# Reshaping a minibinder along the edge of a cupin

The target was a cupin from Halobacteria, possibly a single domain of a longer protein, and the starting design was a 66-residue minibinder.

Target sequence: MRSSTATPASGGRSSPRPEGNEEAVYVLAGSGRLRTPAGELPLEPGDYAALPAGREGAHRVVNDGDDSLRYLVVSTMVTPDVTVYPDSDAVGVFTGAAPGGEGDRPVHGYFPRSAAVDYWTEVATGAEGESEGEGD

Starting design: GYRMTATFIYFPDGRVIADGYLIDDNGRAVIHAKLFFTAERPLTEAEQEATREEMREIAARFYESR

The binder's third strand lay alongside a target strand, with backbone hydrogen bonds running from binder His32, Lys34 and Phe36 to target Ser75, Val73 and Tyr71. From the binder's helix, Met55, Ile58 and Phe62 covered a largely hydrophobic target patch that included Ala24, Tyr26, Leu28, Leu72 and Val74. Salt bridges flanked it, joining binder Glu54 to target Arg70 and binder Arg66 to target Glu22.

Every structure here was predicted, and every verdict on binding was computed from those models rather than measured.

## 1. A29L + A33Y

The design carrying A29L + A33Y scored level with the start. Binder Leu29 met target Met77 as alanine had, while Tyr33 reached further onto target Leu72 and Val74. Contacts with target Pro99 and Leu28 disappeared, perhaps offsetting that gain, and neither replacement was kept.

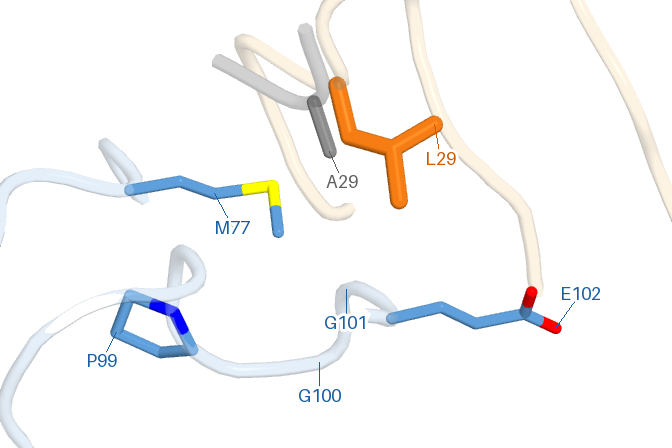
A29L near target Met77 and Pro99 to Glu102, with the old side chain gray, the new one orange and target residues blue. Dashes in these pictures mark polar contacts in a single prediction; some don't hold up in repeat predictions, and the text doesn't count them.

## 2. L35A + R66M

L35A + R66M left predicted affinity about where it began. Alanine gave up most of the leucine's contact with target Arg70, Tyr71 and Leu72, and methionine stayed against target Thr76 but could not form the Glu22 salt bridge. Binder Phe62 newly met target Glu23. The starting design remained in place.

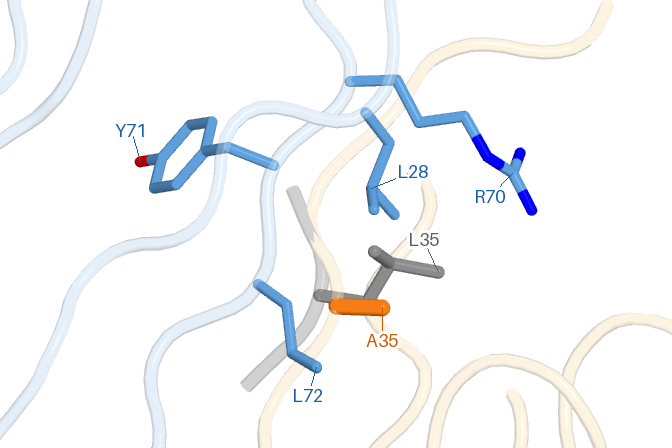
L35A beside target Leu28, Arg70, Tyr71 and Leu72.

## 3. I31A

I31A made no clear difference to the score and was set aside. The binder's isoleucine had rested against target Val74, Ser75 and Thr76, whereas alanine only grazed that stretch, suggesting that bulk here contributed little.

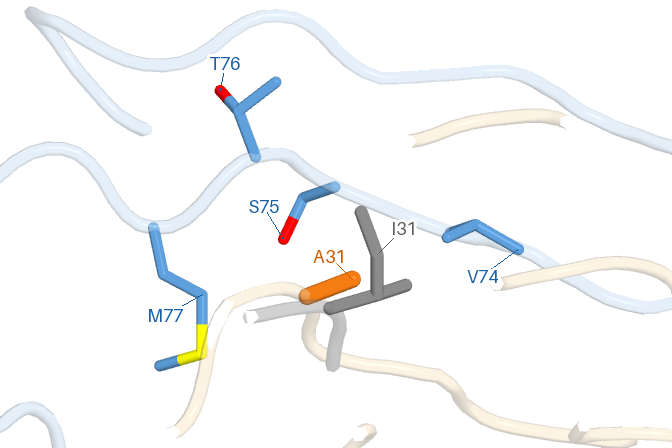
I31A next to target Val74 through Met77.

## 4. Y21L + F62W

Y21L + F62W scored above the start and became the best design so far. In the binder's helix, Trp62 retained phenylalanine's contacts, spread onto target Glu22, Glu23, Tyr26 and Tyr48, and hydrogen-bonded to Tyr48. On the second strand, binder Leu21 stayed against target Met77 but exchanged Pro99 and Gly100 for Gly101.

Tryptophan's broad ring and NH group plausibly suited this partly polar surface, though neither replacement was tested alone.

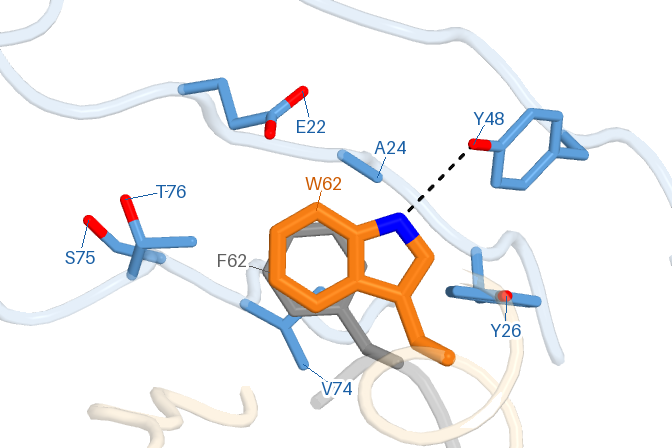
F62W among target Glu22, Ala24, Tyr26, Tyr48 and Val74 to Thr76.

## 5. E40D

Added to that pair, E40D was expected to leave affinity unchanged and was not retained. Neither acidic side chain made lasting contact with the target from this binder loop.

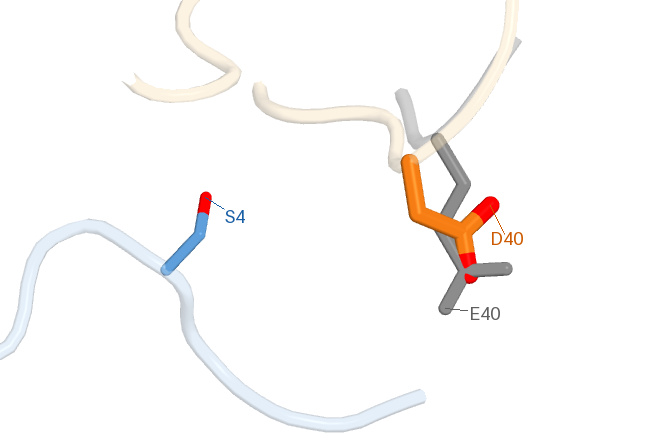
E40D shown with target Ser4.

## 6. D13L + I31S

D13L + I31S tied with the best design so far and went no further. Binder Leu13, in a loop, merely brushed target Thr5, while Ser31 traded nonpolar contact for a hydrogen bond to the backbone of target Ser75. Binder Trp62 also lost its hydrogen bond to target Tyr48, hinting that this bond was dispensable.

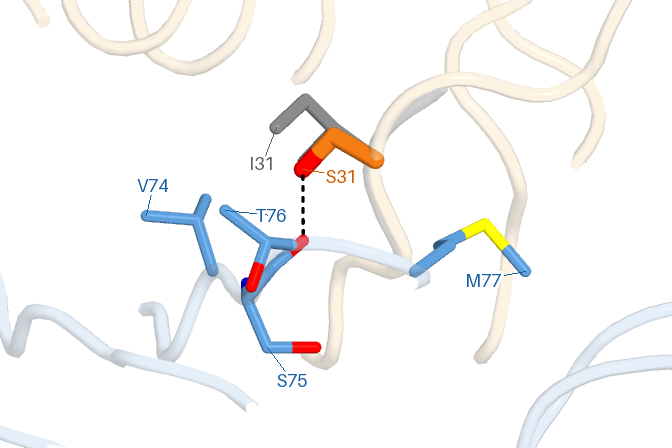
I31S alongside target Val74 through Met77.

## 7. F36Y

With F36Y, the score held steady, so phenylalanine stayed. Binder Tyr36 preserved the backbone hydrogen bond to target Tyr71 and the contacts with Tyr71 and Val73. Its added hydroxyl found no new partner.

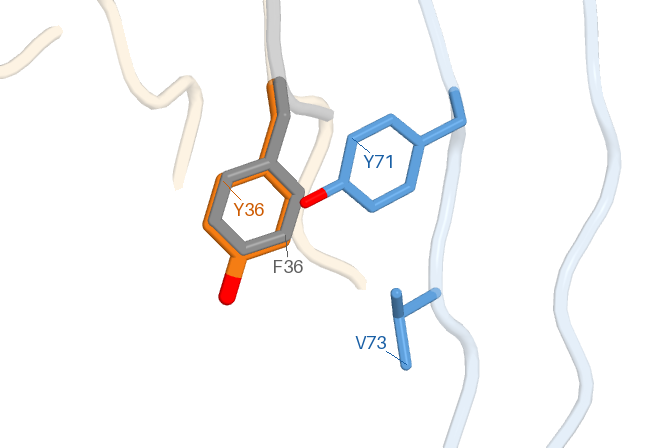
F36Y facing target Tyr71 and Val73.

## 8. F37W

F37W scored neither above nor below the best design so far and was dropped. Both rings leaned on target Arg70 from the binder's third strand, and the larger one reached nothing new.

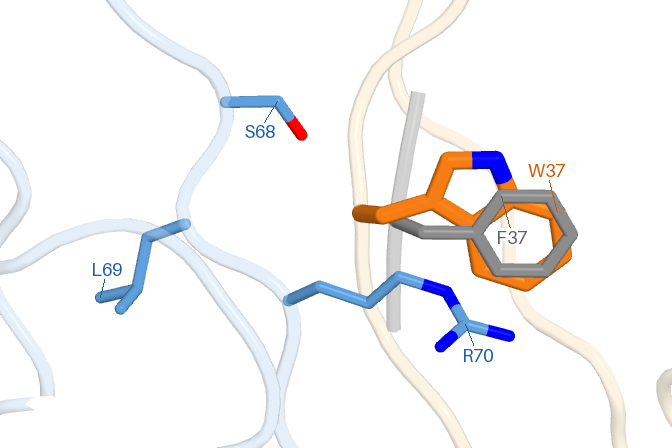
F37W near target Ser68, Leu69 and Arg70.

## 9. D13A

Predicted affinity was indifferent to D13A, which was not adopted. This binder loop position had no persistent target contact with or without its negative charge.

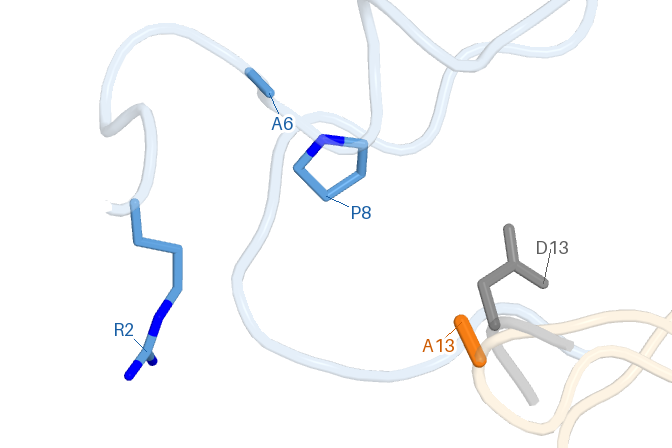
D13A shown with target Arg2, Ala6 and Pro8.

## 10. D13I + E54M

D13I + E54M matched the best design so far without displacing it. Binder Ile13 found no stable partner. In the helix, Met54 exchanged the salt bridge to target Arg70 for hydrophobic contact with target Leu28, possibly an even trade.

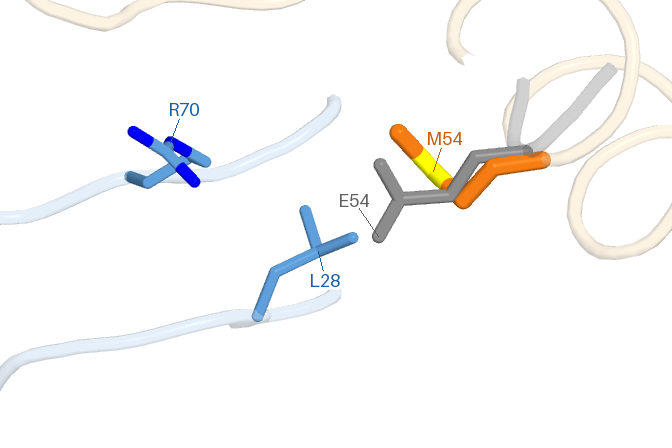
E54M beside target Leu28 and Arg70.

## 11. R15Y

R15Y brought no appreciable change in score and was left behind. Unlike arginine, Tyr15 on the binder's second strand settled against target Pro8 and Ala9. That stretch near the target's N-terminus may be too flexible to reward contact.

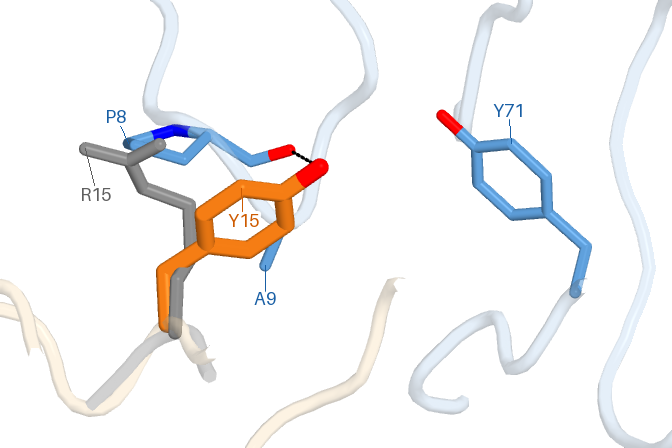
R15Y with target Pro8, Ala9 and Tyr71.

## 12. W62Y

The W62Y design scored on a par with the best design so far, which kept its tryptophan. Binder Tyr62 still covered target Ala24, Tyr26 and Val74 but lost the surrounding contacts, including the Tyr48 hydrogen bond. Covering that central patch may therefore have mattered more than reaching its rim.

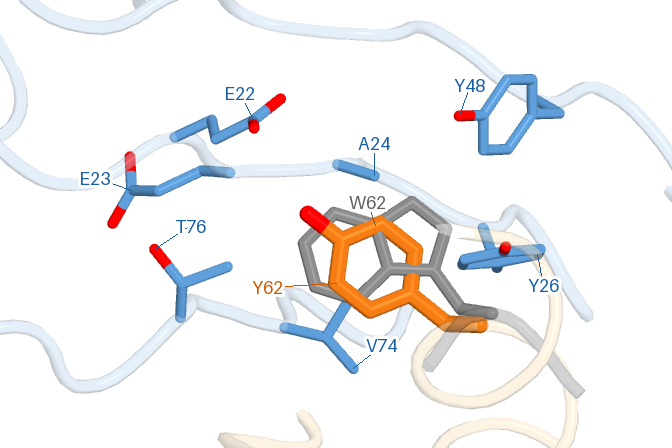
W62Y amid target Glu22 to Ala24, Tyr26, Tyr48, Val74 and Thr76.

## 13. D13L

Tried alone, D13L was expected neither to enhance nor to reduce affinity, and aspartate remained. Like alanine and isoleucine at this binder position, leucine gained no lasting hold on the target.

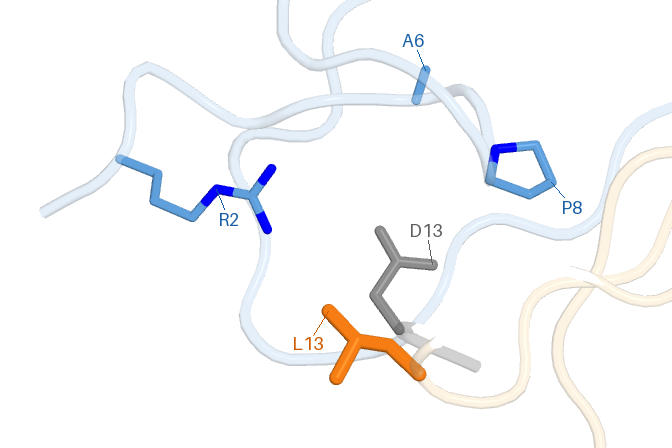
D13L shown with target Arg2, Ala6 and Pro8.

## 14. V30A

V30A left the score essentially unmoved and was not carried forward. Either side chain on the binder's third strand only skimmed target Ser75, Thr76 and Met77, so there was little to lose.

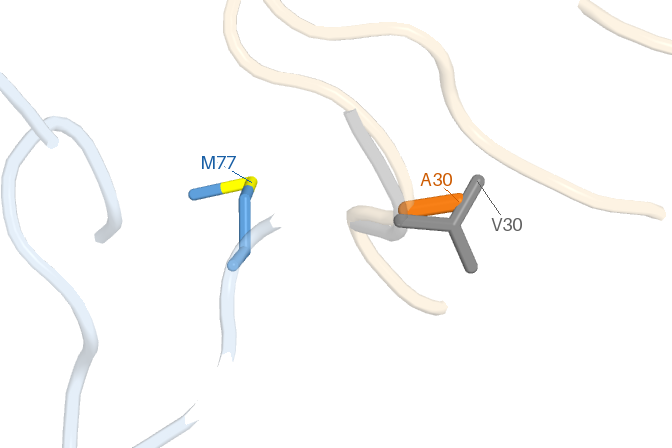
V30A near target Met77.

## 15. A29Q

A29Q was expected to enhance affinity, and it joined Y21L + F62W in the best design so far. From its binder loop, alanine had contacted only target Met77. Glutamine kept that contact, extended to target Glu102 and hydrogen-bonded to its backbone.

This lone replacement earned the credit. Its amide probably mattered, since leucine had not engaged Glu102 in design 1, albeit in a different background.

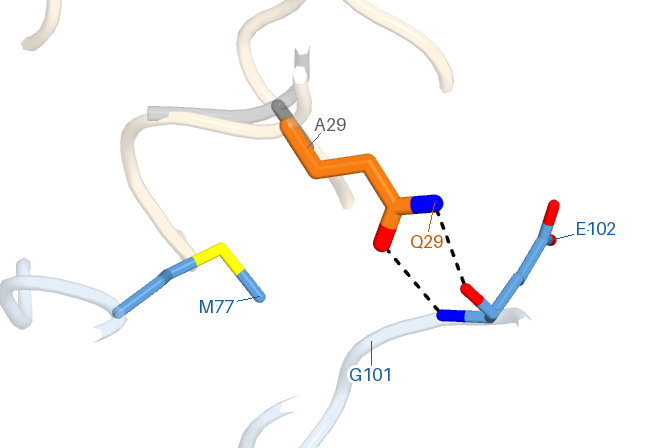
A29Q beside target Met77, Gly101 and Glu102.

## 16. R66E

R66E scored about as well as the new best design and was not kept. It turned the salt bridge with target Glu22 into a meeting of like charges. The contacts did not explain the tolerance, though the binder's last residue may be mobile and well solvated.

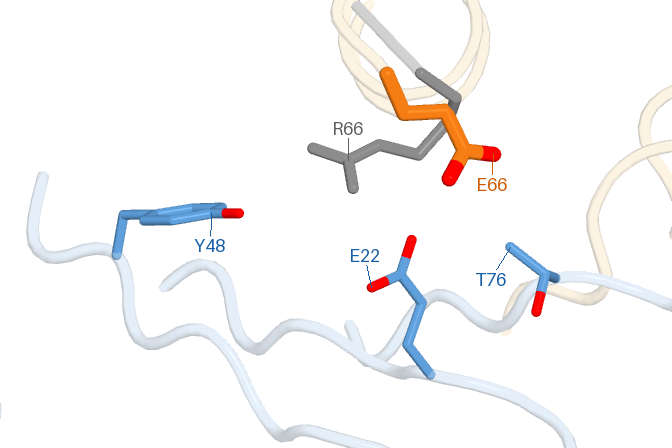
R66E near target Glu22, Tyr48 and Thr76.

## 17. K34E + F36M

No shift in predicted affinity followed K34E + F36M, and both were set aside. Binder Glu34 added contact with target Ala6 and a hydrogen bond to its backbone, while Met36 covered target Tyr71 and Val73 as phenylalanine had. Both positions kept their strand pairing, which relies on main-chain atoms.

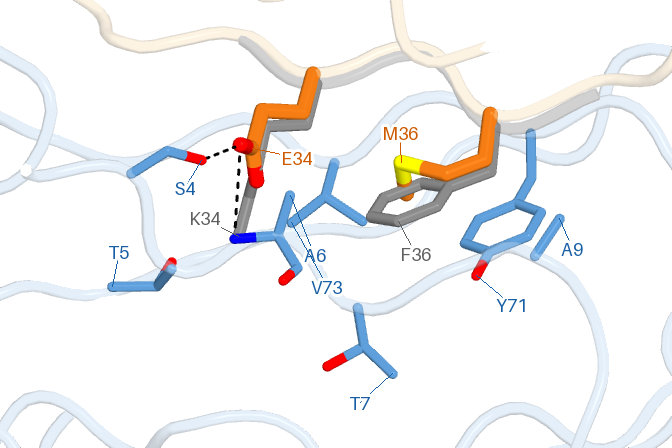
K34E and F36M with target Ser4 to Thr7, Ala9, Tyr71 and Val73.

## 18. Q29A + F36H

Q29A + F36H scored below the best design so far and was discarded. Binder Ala29 lost the contact and hydrogen bond with target Glu102, and binder Leu21 also parted from that residue. The more polar His36 gained a hydrogen bond to target Tyr71 but no longer covered Val73. Undoing A29Q could explain the drop by itself, so histidine's role remained uncertain.

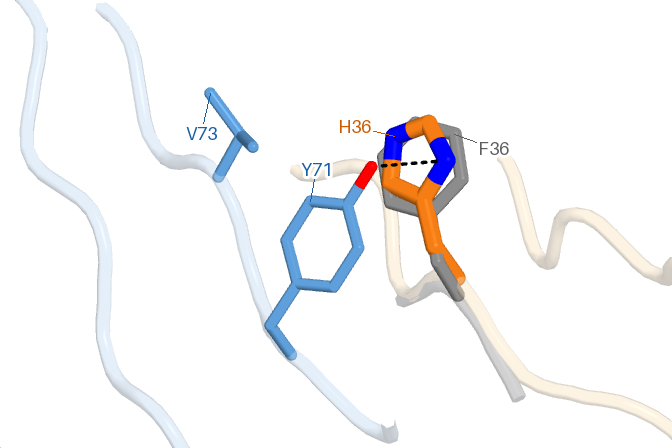
F36H opposite target Tyr71 and Val73.

## 19. A33P

A33P came out even with the best design so far, leaving it unchanged. Binder Pro33 sat against target Leu72 more closely than alanine had. Proline often disrupts strands, but here the hydrogen bonds to the target came from neighboring positions, which may explain its acceptance.

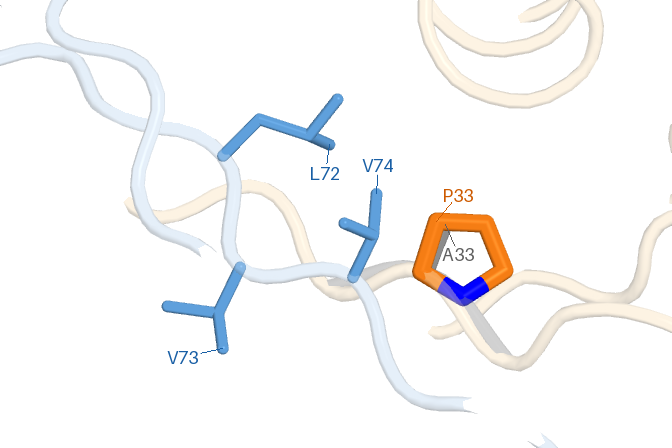
A33P next to target Leu72, Val73 and Val74.

## The final design and what this cupin wants

The best overall was design 15, carrying Y21L + A29Q + F62W. It scored far above the start, and its interface was predicted with confidence.

Final design: GYRMTATFIYFPDGRVIADGLLIDDNGRQVIHAKLFFTAERPLTEAEQEATREEMREIAARWYESR

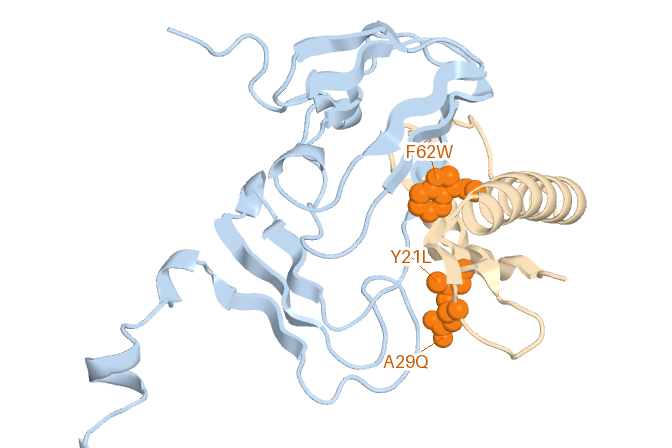
The final complex, with the target pale blue, the binder pale orange and side chains that differ from the start as orange spheres.

The predictions favored a binder that paired its backbone at positions 32, 34 and 36 with the target's Tyr71 to Ser75 strand and laid hydrophobic helix residues, Met55 and Ile58, beside it. Binder position 62 suited a large aromatic, tryptophan or tyrosine, over target Ala24, Tyr26 and Val74, accompanied by leucine at 21 against target Met77. Position 29 did best with glutamine, able to hydrogen-bond to the backbone of target Glu102. At binder position 36, phenylalanine, tyrosine and methionine all served to cover target Tyr71 and Val73.

The predictions argued against giving up binder Gln29 and, less certainly, against histidine at 36. They offered no reward for altering binder loop positions 13 and 40 or reaching toward the target's N-terminus, and showed little dependence on either flanking salt bridge.